Minibinder design against a Colwelliaceae Hpt domain-containing protein

Target sequence: MKNQNIDKVKLQLPGINYDIGVANVLGDDEIYQEIILMFYEDHSKDDENIQKAILRYDGDNCKRLVHTLKGVACSIGAMALFEQVKLLDIAINERREGDYQHLLEALKPEFNRVIKGIEIALINKM

Starting binder: MSEFYAAMFPILQEVHASGGSRREKLERIREILRFMLEELSDSDDPFLIEMFRRMLRRVEEELASQ

The predicted pose of the binder on its target:
């Protein structure tokens, strides 16, 4: 699949496996870059929103936010983030409420690495 | 719901990599994407729905340009 951004596959996206993510959109680098931007715009506050849901005992919102973040992380190729979010998602499905806070704290560094990397890449390219 | 999507990505990738004309592959991909979007229309996962909509739009545009 030919794409005008193929020579720029070296986008520095810490925590994101470009080859996995672009394969999910059939090698279309242009769509993949749109999806990365959409992830940044729609999900850059997810850690804060999950934190609020935990503090407010809003279990339904917490479950929705965590489940969604897991799926979108996988779809863009953020596999280390995906694995950390999956641990929290499992804890929620098993109703291990005592684990929510420390599992959220554990995923924050990787979440921040992914978000910061996208932010820097967007500044340098756009 | 993410398990359904994860299962469908390899199927799309296999069709994309298959032999045959580009038009035939795009026609197959179009039908798979249409099926997926119909199955997902009531989903609470708007990111994946929008991703598949963008893919479908691109495929339909290319087919129309042939």
């Amino acid at each position: 699949m030919k794409n005008q951004n193929i020579d720029k596959v070296k986008l520095q996206l810490p925590g994101i496996n470009y080859d996995i993510g672009v394969a999910n959109v059939l090698g279309d680098d242009e769509i993949y870059q749109e999806i990365i931007l959409m992830f940044y715009e729609d999900h850059s506050k997810d850690d804060e929103n999950i934190q609020k849901a935990i503090l407010r005992y809003d279990g339904d919102n917490c479950k929705r936010l965590v489940h969604t973040l897991k799926g979108v992380a996988c779809s863009i190729g953020a596999m280390a983030l995906f694995e950390q979010v999956k641990l929290l998602d499992i804890a929620i499905n098993e109703r291990r409420e005592g684990d929510y806070q420390h599992l959220l704290e554990a995923l924050k560094p990787e979440f921040n690495r992914v978000i910061k990397g996208i932010e820097i890449a967007l500044i340098n390219k756009m | 719901m993410s398990e359904f999507y994860a299962a469908m990505f390899p199927i799309l990738q296999e069709v994309h990599a298959s032999g045959g004309s580009r038009r035939e592959k795009l026609e197959r991909i179009r039908e798979i994407l249409r099926f997926m979007l119909e199955e997902l229309s009531d989903s609470d996962d708007p990111f994946l729905i929008e991703m598949f909509r963008r893919m479908l739009r691109r495929v339909e545009e290319e087919l129309a340009s042939q």

The starting design was a 66-residue, three-helix minibinder. On its third helix, Phe47 and Met51 covered a largely hydrophobic target patch around Ile35, while Arg54 and Arg58 paired with target Glu34, Asp28 and Glu30. Its first helix lay against the target's Ala23, Asn24 and Leu26. All structures and outcomes here were model predictions, and experiments might show otherwise. Each step edited the binder and was compared with the working design, the best so far.

1. F9M+R22I+F47V+E50D. Phe9 had touched target Asn24, Glu50 target Met38, and Phe47 target Ile35, Met38, Phe39, Val72 and Ile76; Arg22 had no steady partner. Predicted affinity fell sharply, and the model could not place the binder reliably. Valine may have been too small for the patch under Phe47, though no edit was isolated.

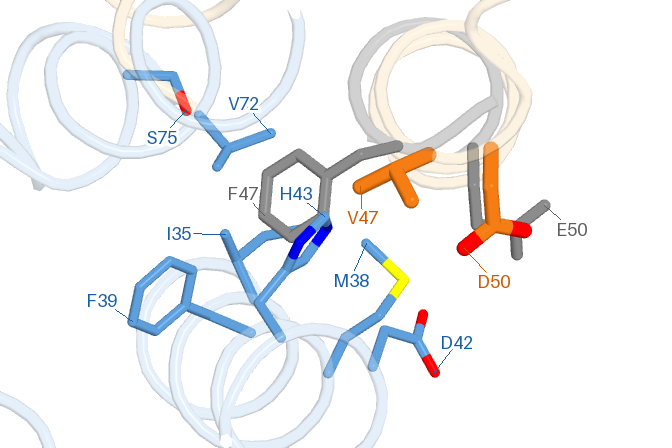
F47V+E50D overlaid on the earlier pose near target Ile35, Met38 and Phe39, with old side chains gray, new ones orange and target residues blue. The close-ups each come from a single predicted structure, whose polar contacts are dashed; the discussion ignores those that don't recur across predictions.

2. F9M+H16F+M51V+Q66L. Phe9 had met target Asn24, His16 had touched target Leu26 and hydrogen-bonded to its backbone, and Met51 had reached target Val25, Ile35 and Ser75. Gln66 was free. The variant ranked about level and was not kept. Met9 still met Asn24, Phe16 touched Leu26 without the bond, and Val51 retained only Ile35. These losses were either cheap or offset.

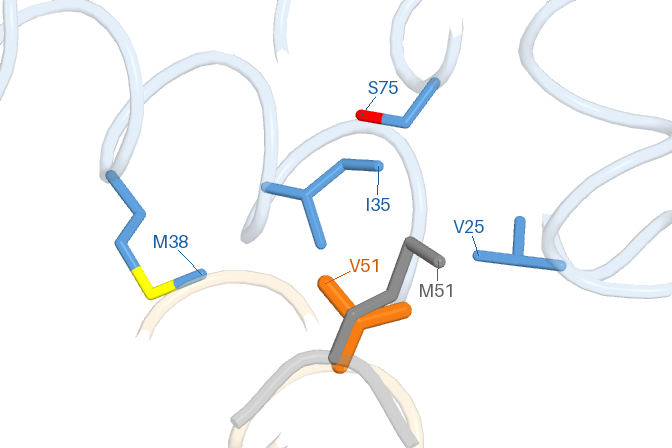
M51V beside target Val25, Ile35, Met38 and Ser75.

3. L12M+F47M+E50D+R58P. Leu12 had grazed target Leu26, Phe47 and Glu50 had shared target Met38, and Arg58 had bridged to target Asp28 and Glu30. By the model, binding became far less likely, and no dependable pose emerged. Losing the aromatic ring, removing the charge and putting proline in a helix were all plausible causes.

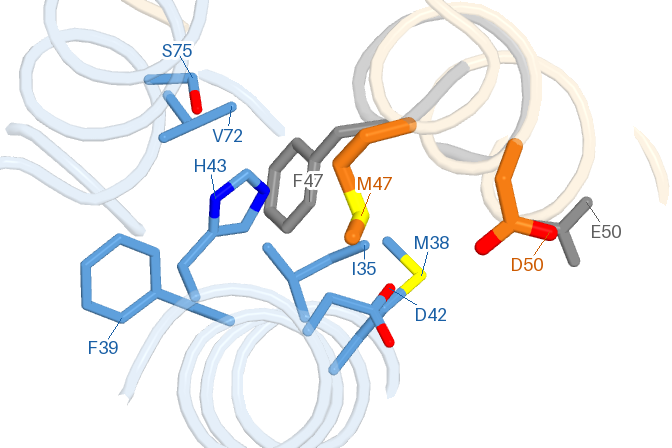
F47M+E50D overlaid on the earlier pose near target Ile35, Met38 and Phe39.

4. F9H+F47Y. Phe9 had rested on target Asn24, and Phe47 in the hydrophobic patch. The pair ranked far worse, with placement uncertain. Tyrosine's hydroxyl may have been costly to bury among nonpolar side chains, but His9 could also have contributed.

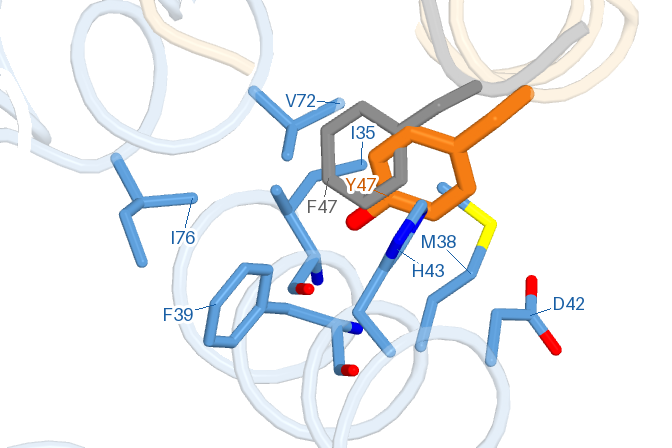
F47Y overlaid on the earlier pose near target Met38, Phe39, Val72 and Ile76.

5. A7E+M55Q. Ala7 had no steady partner, while Met55 had lain against target Val25 and Leu26. Predicted affinity decreased. Glu7 made no contact, and Gln55 touched Val25 and target Ile31 but not Leu26. A polar amide probably suited this greasy spot less well than methionine.

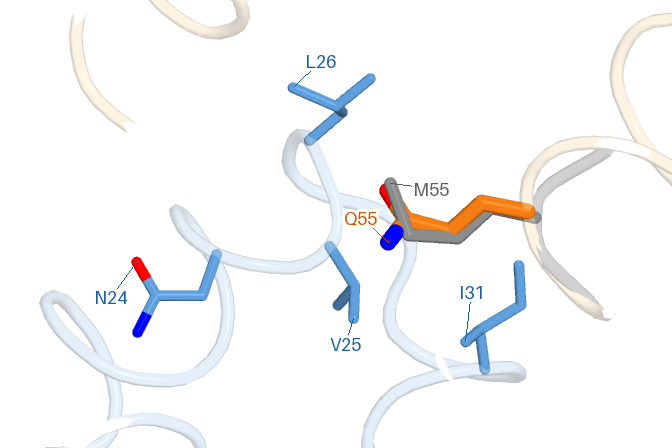
M55Q beside target Val25, Leu26 and Ile31.

6. Q13Y+R22M+E50Y+M55L. Gln13 had touched target Ala23 and hydrogen-bonded to target Asn24. Glu50 had met target Met38, Met55 had met target Val25 and Leu26, and Arg22 was free. The variant was far inferior by the score and had no trustworthy pose. The bulky tyrosines may have crowded the interface, but no contacts were available to confirm it.

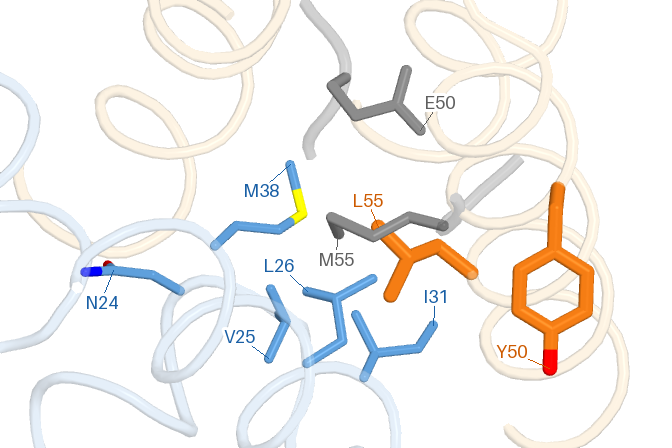
M55L+E50Y with target Val25, Leu26, Ile31 and Met38.

7. F9M+D45E. Phe9 had contacted target Asn24, and Asp45, in a loop, had only brushed target Thr68 and Val72. Predicted affinity rose greatly, and this became the working design. Met9 kept Asn24, Glu45 hydrogen-bonded to target His67, and binder Leu12 settled against target Leu26. Glutamate's extra carbon likely supplied the reach, while flexible methionine may have eased the first helix closer; their shares were not separated.

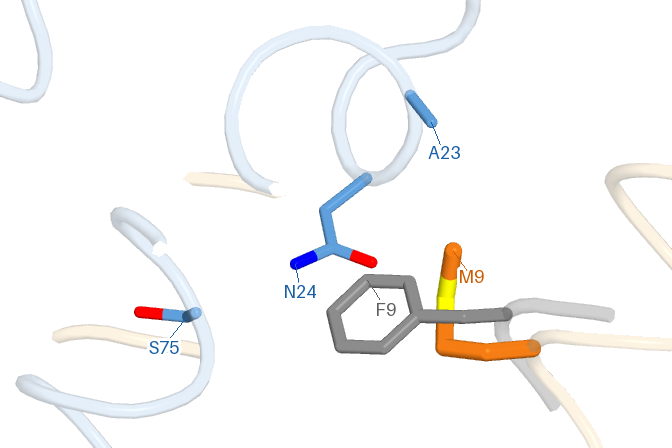
F9M beside target Ala23, Asn24 and Ser75.

8. L12I+R58V. Leu12 had leaned on target Leu26, and Arg58 had touched target Ile31 while forming salt bridges with Asp28 and Glu30. The result ranked far worse. Val58 kept only Ile31, Ile12 hardly reached Leu26, and binder Gln13 lost target Ala23. Leaving the acidic pair unpartnered and loosening the first helix probably both hurt.

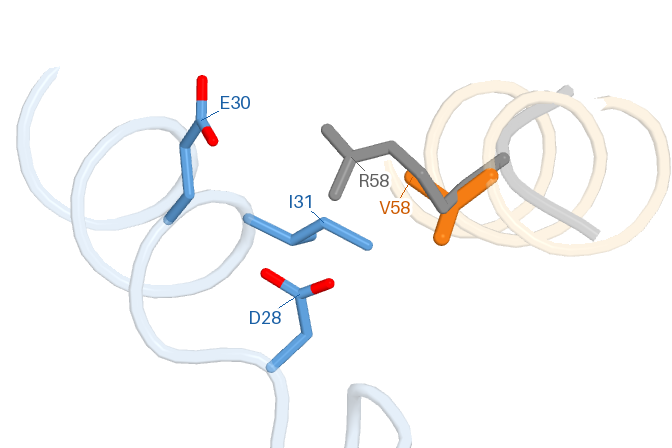
R58V beside target Asp28, Glu30 and Ile31.

9. L12R+Q13L+E45Q+F47W. Leu12 had touched target Leu26, Gln13 had bonded to target Ala23 and Asn24, Glu45 had bonded to target His67, and Phe47 had occupied the hydrophobic patch. Predicted affinity dropped steeply. The binder shifted: Arg12 met target Asn24 and Cys74, while Leu13, Gln45 and Trp47 had no steady partners. Tryptophan may have been too large, though several anchors changed together.

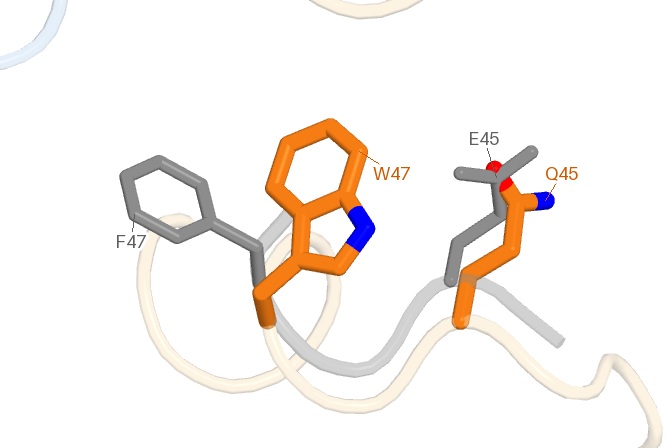
F47W+E45Q, with the old binder overlaid on the new pose and no target residue near enough to draw.

10. Y5T+L12E+Q13L+E45V. Tyr5 had skimmed target Asn24 and Ser75, Leu12 had met target Leu26, and Gln13 and Glu45 had bonded to target Ala23, Asn24 and His67. The model made binding much less likely. In a shifted pose, Thr5 grazed target Cys74, Glu12 grazed Asn24, Leu13 and Val45 were unengaged, and binder His16 left Leu26. Nonpolar side chains could not replace those hydrogen bonds, and a charge probably suited Leu26 poorly.

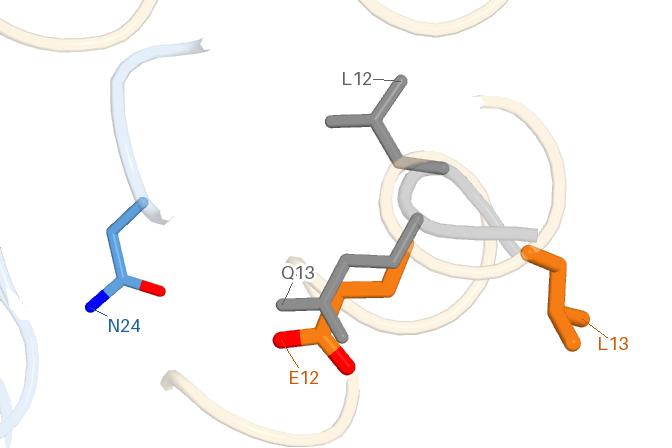
Q13L+L12E near target Asn24, with the old binder overlaid on the new pose.

11. E14A+S41A+P46H+L48H. Only Leu48, on the third helix, had touched the target, and just lightly at Ser75. The variant ranked better and became the working design. His48 lay against target Gly71 and Val72 and hydrogen-bonded to Ser75, as binder Tyr5 now did too. Binder Phe47 gave up target Ile76, and Met51 gave up Ser75. Histidine's ability both to pack and to bond likely helped, although the other edits, still without contacts, could have acted indirectly.

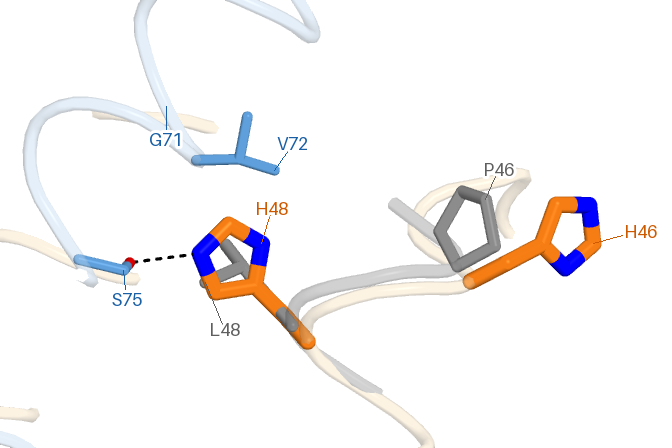
L48H+P46H with target Gly71, Val72 and Ser75.

12. A6N+F35A. Neither Ala6, on the first helix, nor Phe35, on the second, had a steady target partner. Predicted affinity was essentially unchanged, so the working design stood. The replacements also stayed clear of the target, which probably explained the tolerance.

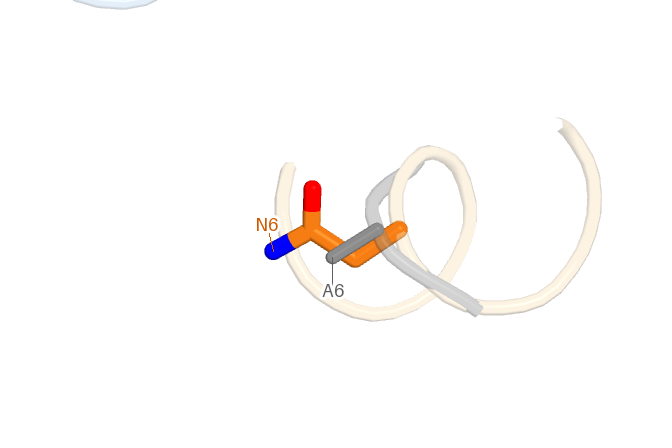
A6N, with no target residue near enough to draw.

13. A6N+G20L. Ala6 and the loop residue Gly20 had both lacked steady target contacts. The variant ranked about the same and was set aside. Neither new residue engaged, and binder Gln13 lost its packing against target Ala23 at little apparent cost.

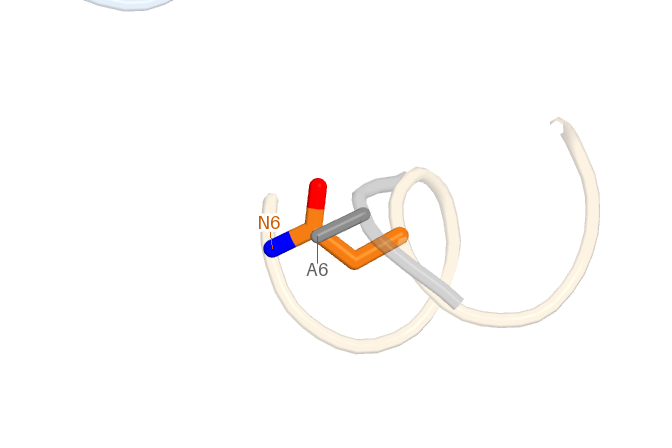
A6N, with no target residue within drawing range.

14. H16Y+D44T+M51I+M55F. His16 had bonded to target Leu26, and Asp44 had grazed target Arg64. Met51 had touched target Val25 and Ile35, and Met55 target Val25, Leu26 and Ile31. Predicted affinity decreased greatly. Tyr16 and Thr44 were unengaged, Ile51 kept only Ile35, and Phe55 retained methionine's partners. Binder Gln13 lost its bond to target Asn24, and Tyr5 moved its bond from target Ser75 to Asn24's backbone. Since step 2 had tolerated similar losses at 16 and 51, wider disturbance of the first helix seemed the likelier cause.

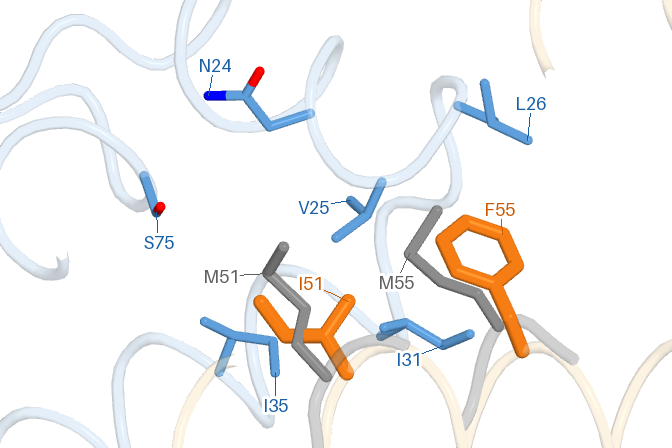
M55F+M51I beside target Val25, Leu26, Ile31 and Ile35.

15. D42G+S43T. Binder Asp42 and Ser43 had sat in a loop without steady target contacts. The score hardly moved, and the edits were not kept. Both positions stayed unengaged, and binder Tyr5 gained packing against target Ser75 without evident benefit.

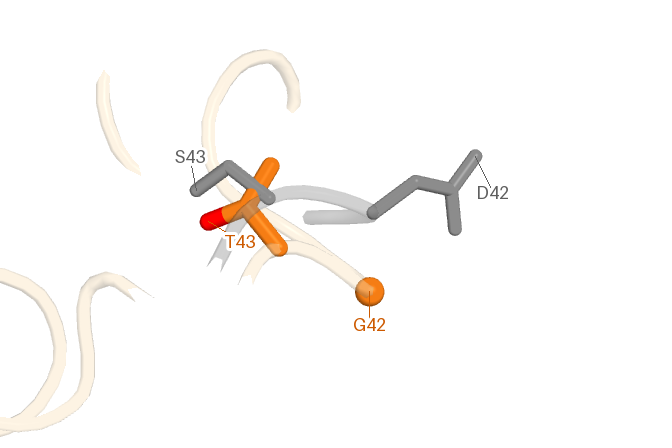
D42G+S43T, with no target residue near enough to draw.

16. M8V+R22E. Neither Met8 nor Arg22 had held on to the target. Binding was about as likely by the model, and the working design remained. The new residues made no steady contact, and binder Leu12 lost its packing against target Leu26, suggesting that this contact alone was dispensable.

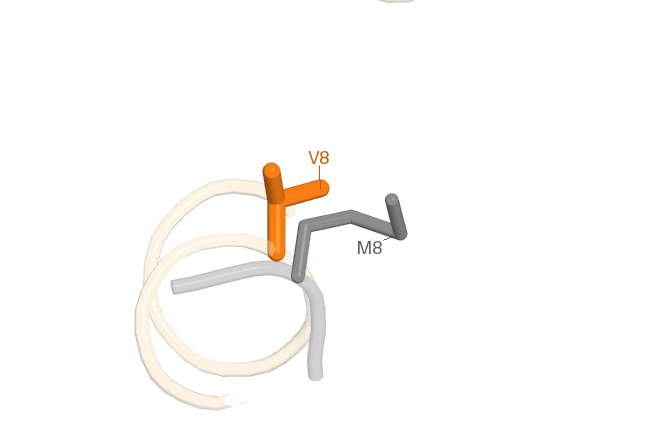
M8V, with no target residue near enough to draw.

17. Y5W+L12V+E45D+M51Q. Tyr5 had bonded to target Ser75, Leu12 had touched target Leu26, Glu45 by now only brushed target His67, and Met51 had covered target Val25 and Ile35. The variant ranked far worse. In a different pose, Trp5 took over the hydrophobic patch and bonded to target Asp42. Val12 met target Asn24 and Ser75, Gln51 met target Ile31, and Asp45 was free. The large indole and a polar residue at 51 may together have undone the earlier arrangement.

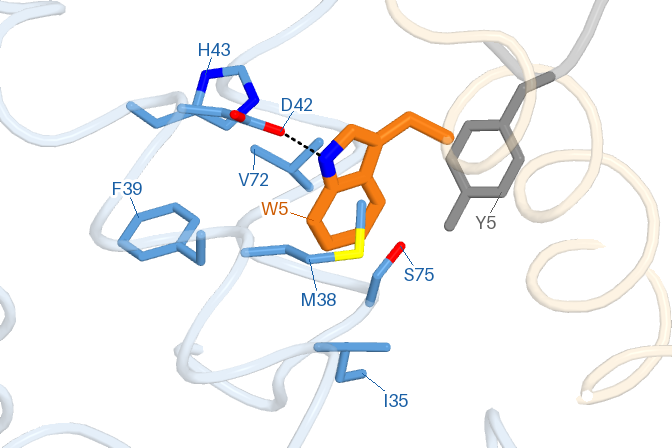
Y5W near target Ile35, Met38, Phe39 and Asp42, with the old binder overlaid on the new pose.

The best design came from step 11 and carried F9M+E14A+S41A+D45E+P46H+L48H. It ranked far better than the start, with a confidently predicted interface.

Final binder: MSEFYAAMMPILQAVHASGGSRREKLERIREILRFMLEELADSDEHFHIEMFRRMLRRVEEELASQ

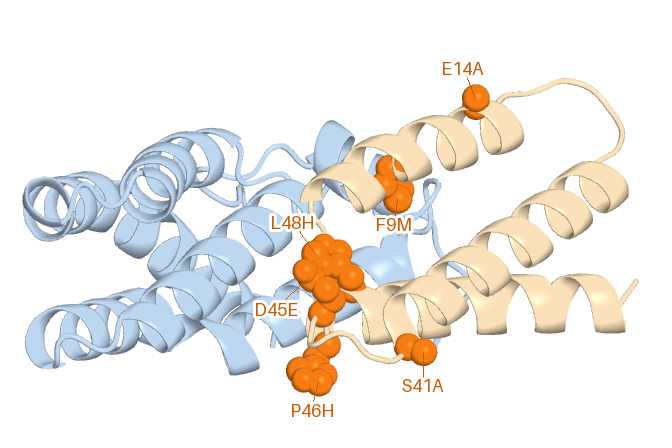
The final complex, with the target pale blue, the binder pale orange and side chains differing from the start as orange spheres.

The predictions favored a hydrophobic center with polar partners around it, though most evidence came from combined edits. At the center, binder Phe47 covered target Ile35, Met38, Phe39 and Val72, flanked by Glu50 and by methionines at 51 and 55 that reached target Val25, Leu26, Ile31 and Ile35. The target's acidic edge of Asp28, Glu30 and Glu34 suited long, positive side chains, supplied by Arg54 and Arg58.

Along the target's Ala23 to Leu26 stretch, the model favored packing from binder Met9, Leu12 and Ile29, with hydrogen bonds from Gln13 and, less critically, His16. Binder His48 and Tyr5 offered hydrogen bonds to target Ser75. Glu45 arrived with the largest gain, although its bond to target His67 did not persist.

Every variant that replaced Phe47, Leu12, Gln13, Glu50 or Arg58 ranked far worse, so the predictions argued against changing these, and against polar amides at 51 or 55. Edits confined to positions away from the target made little difference.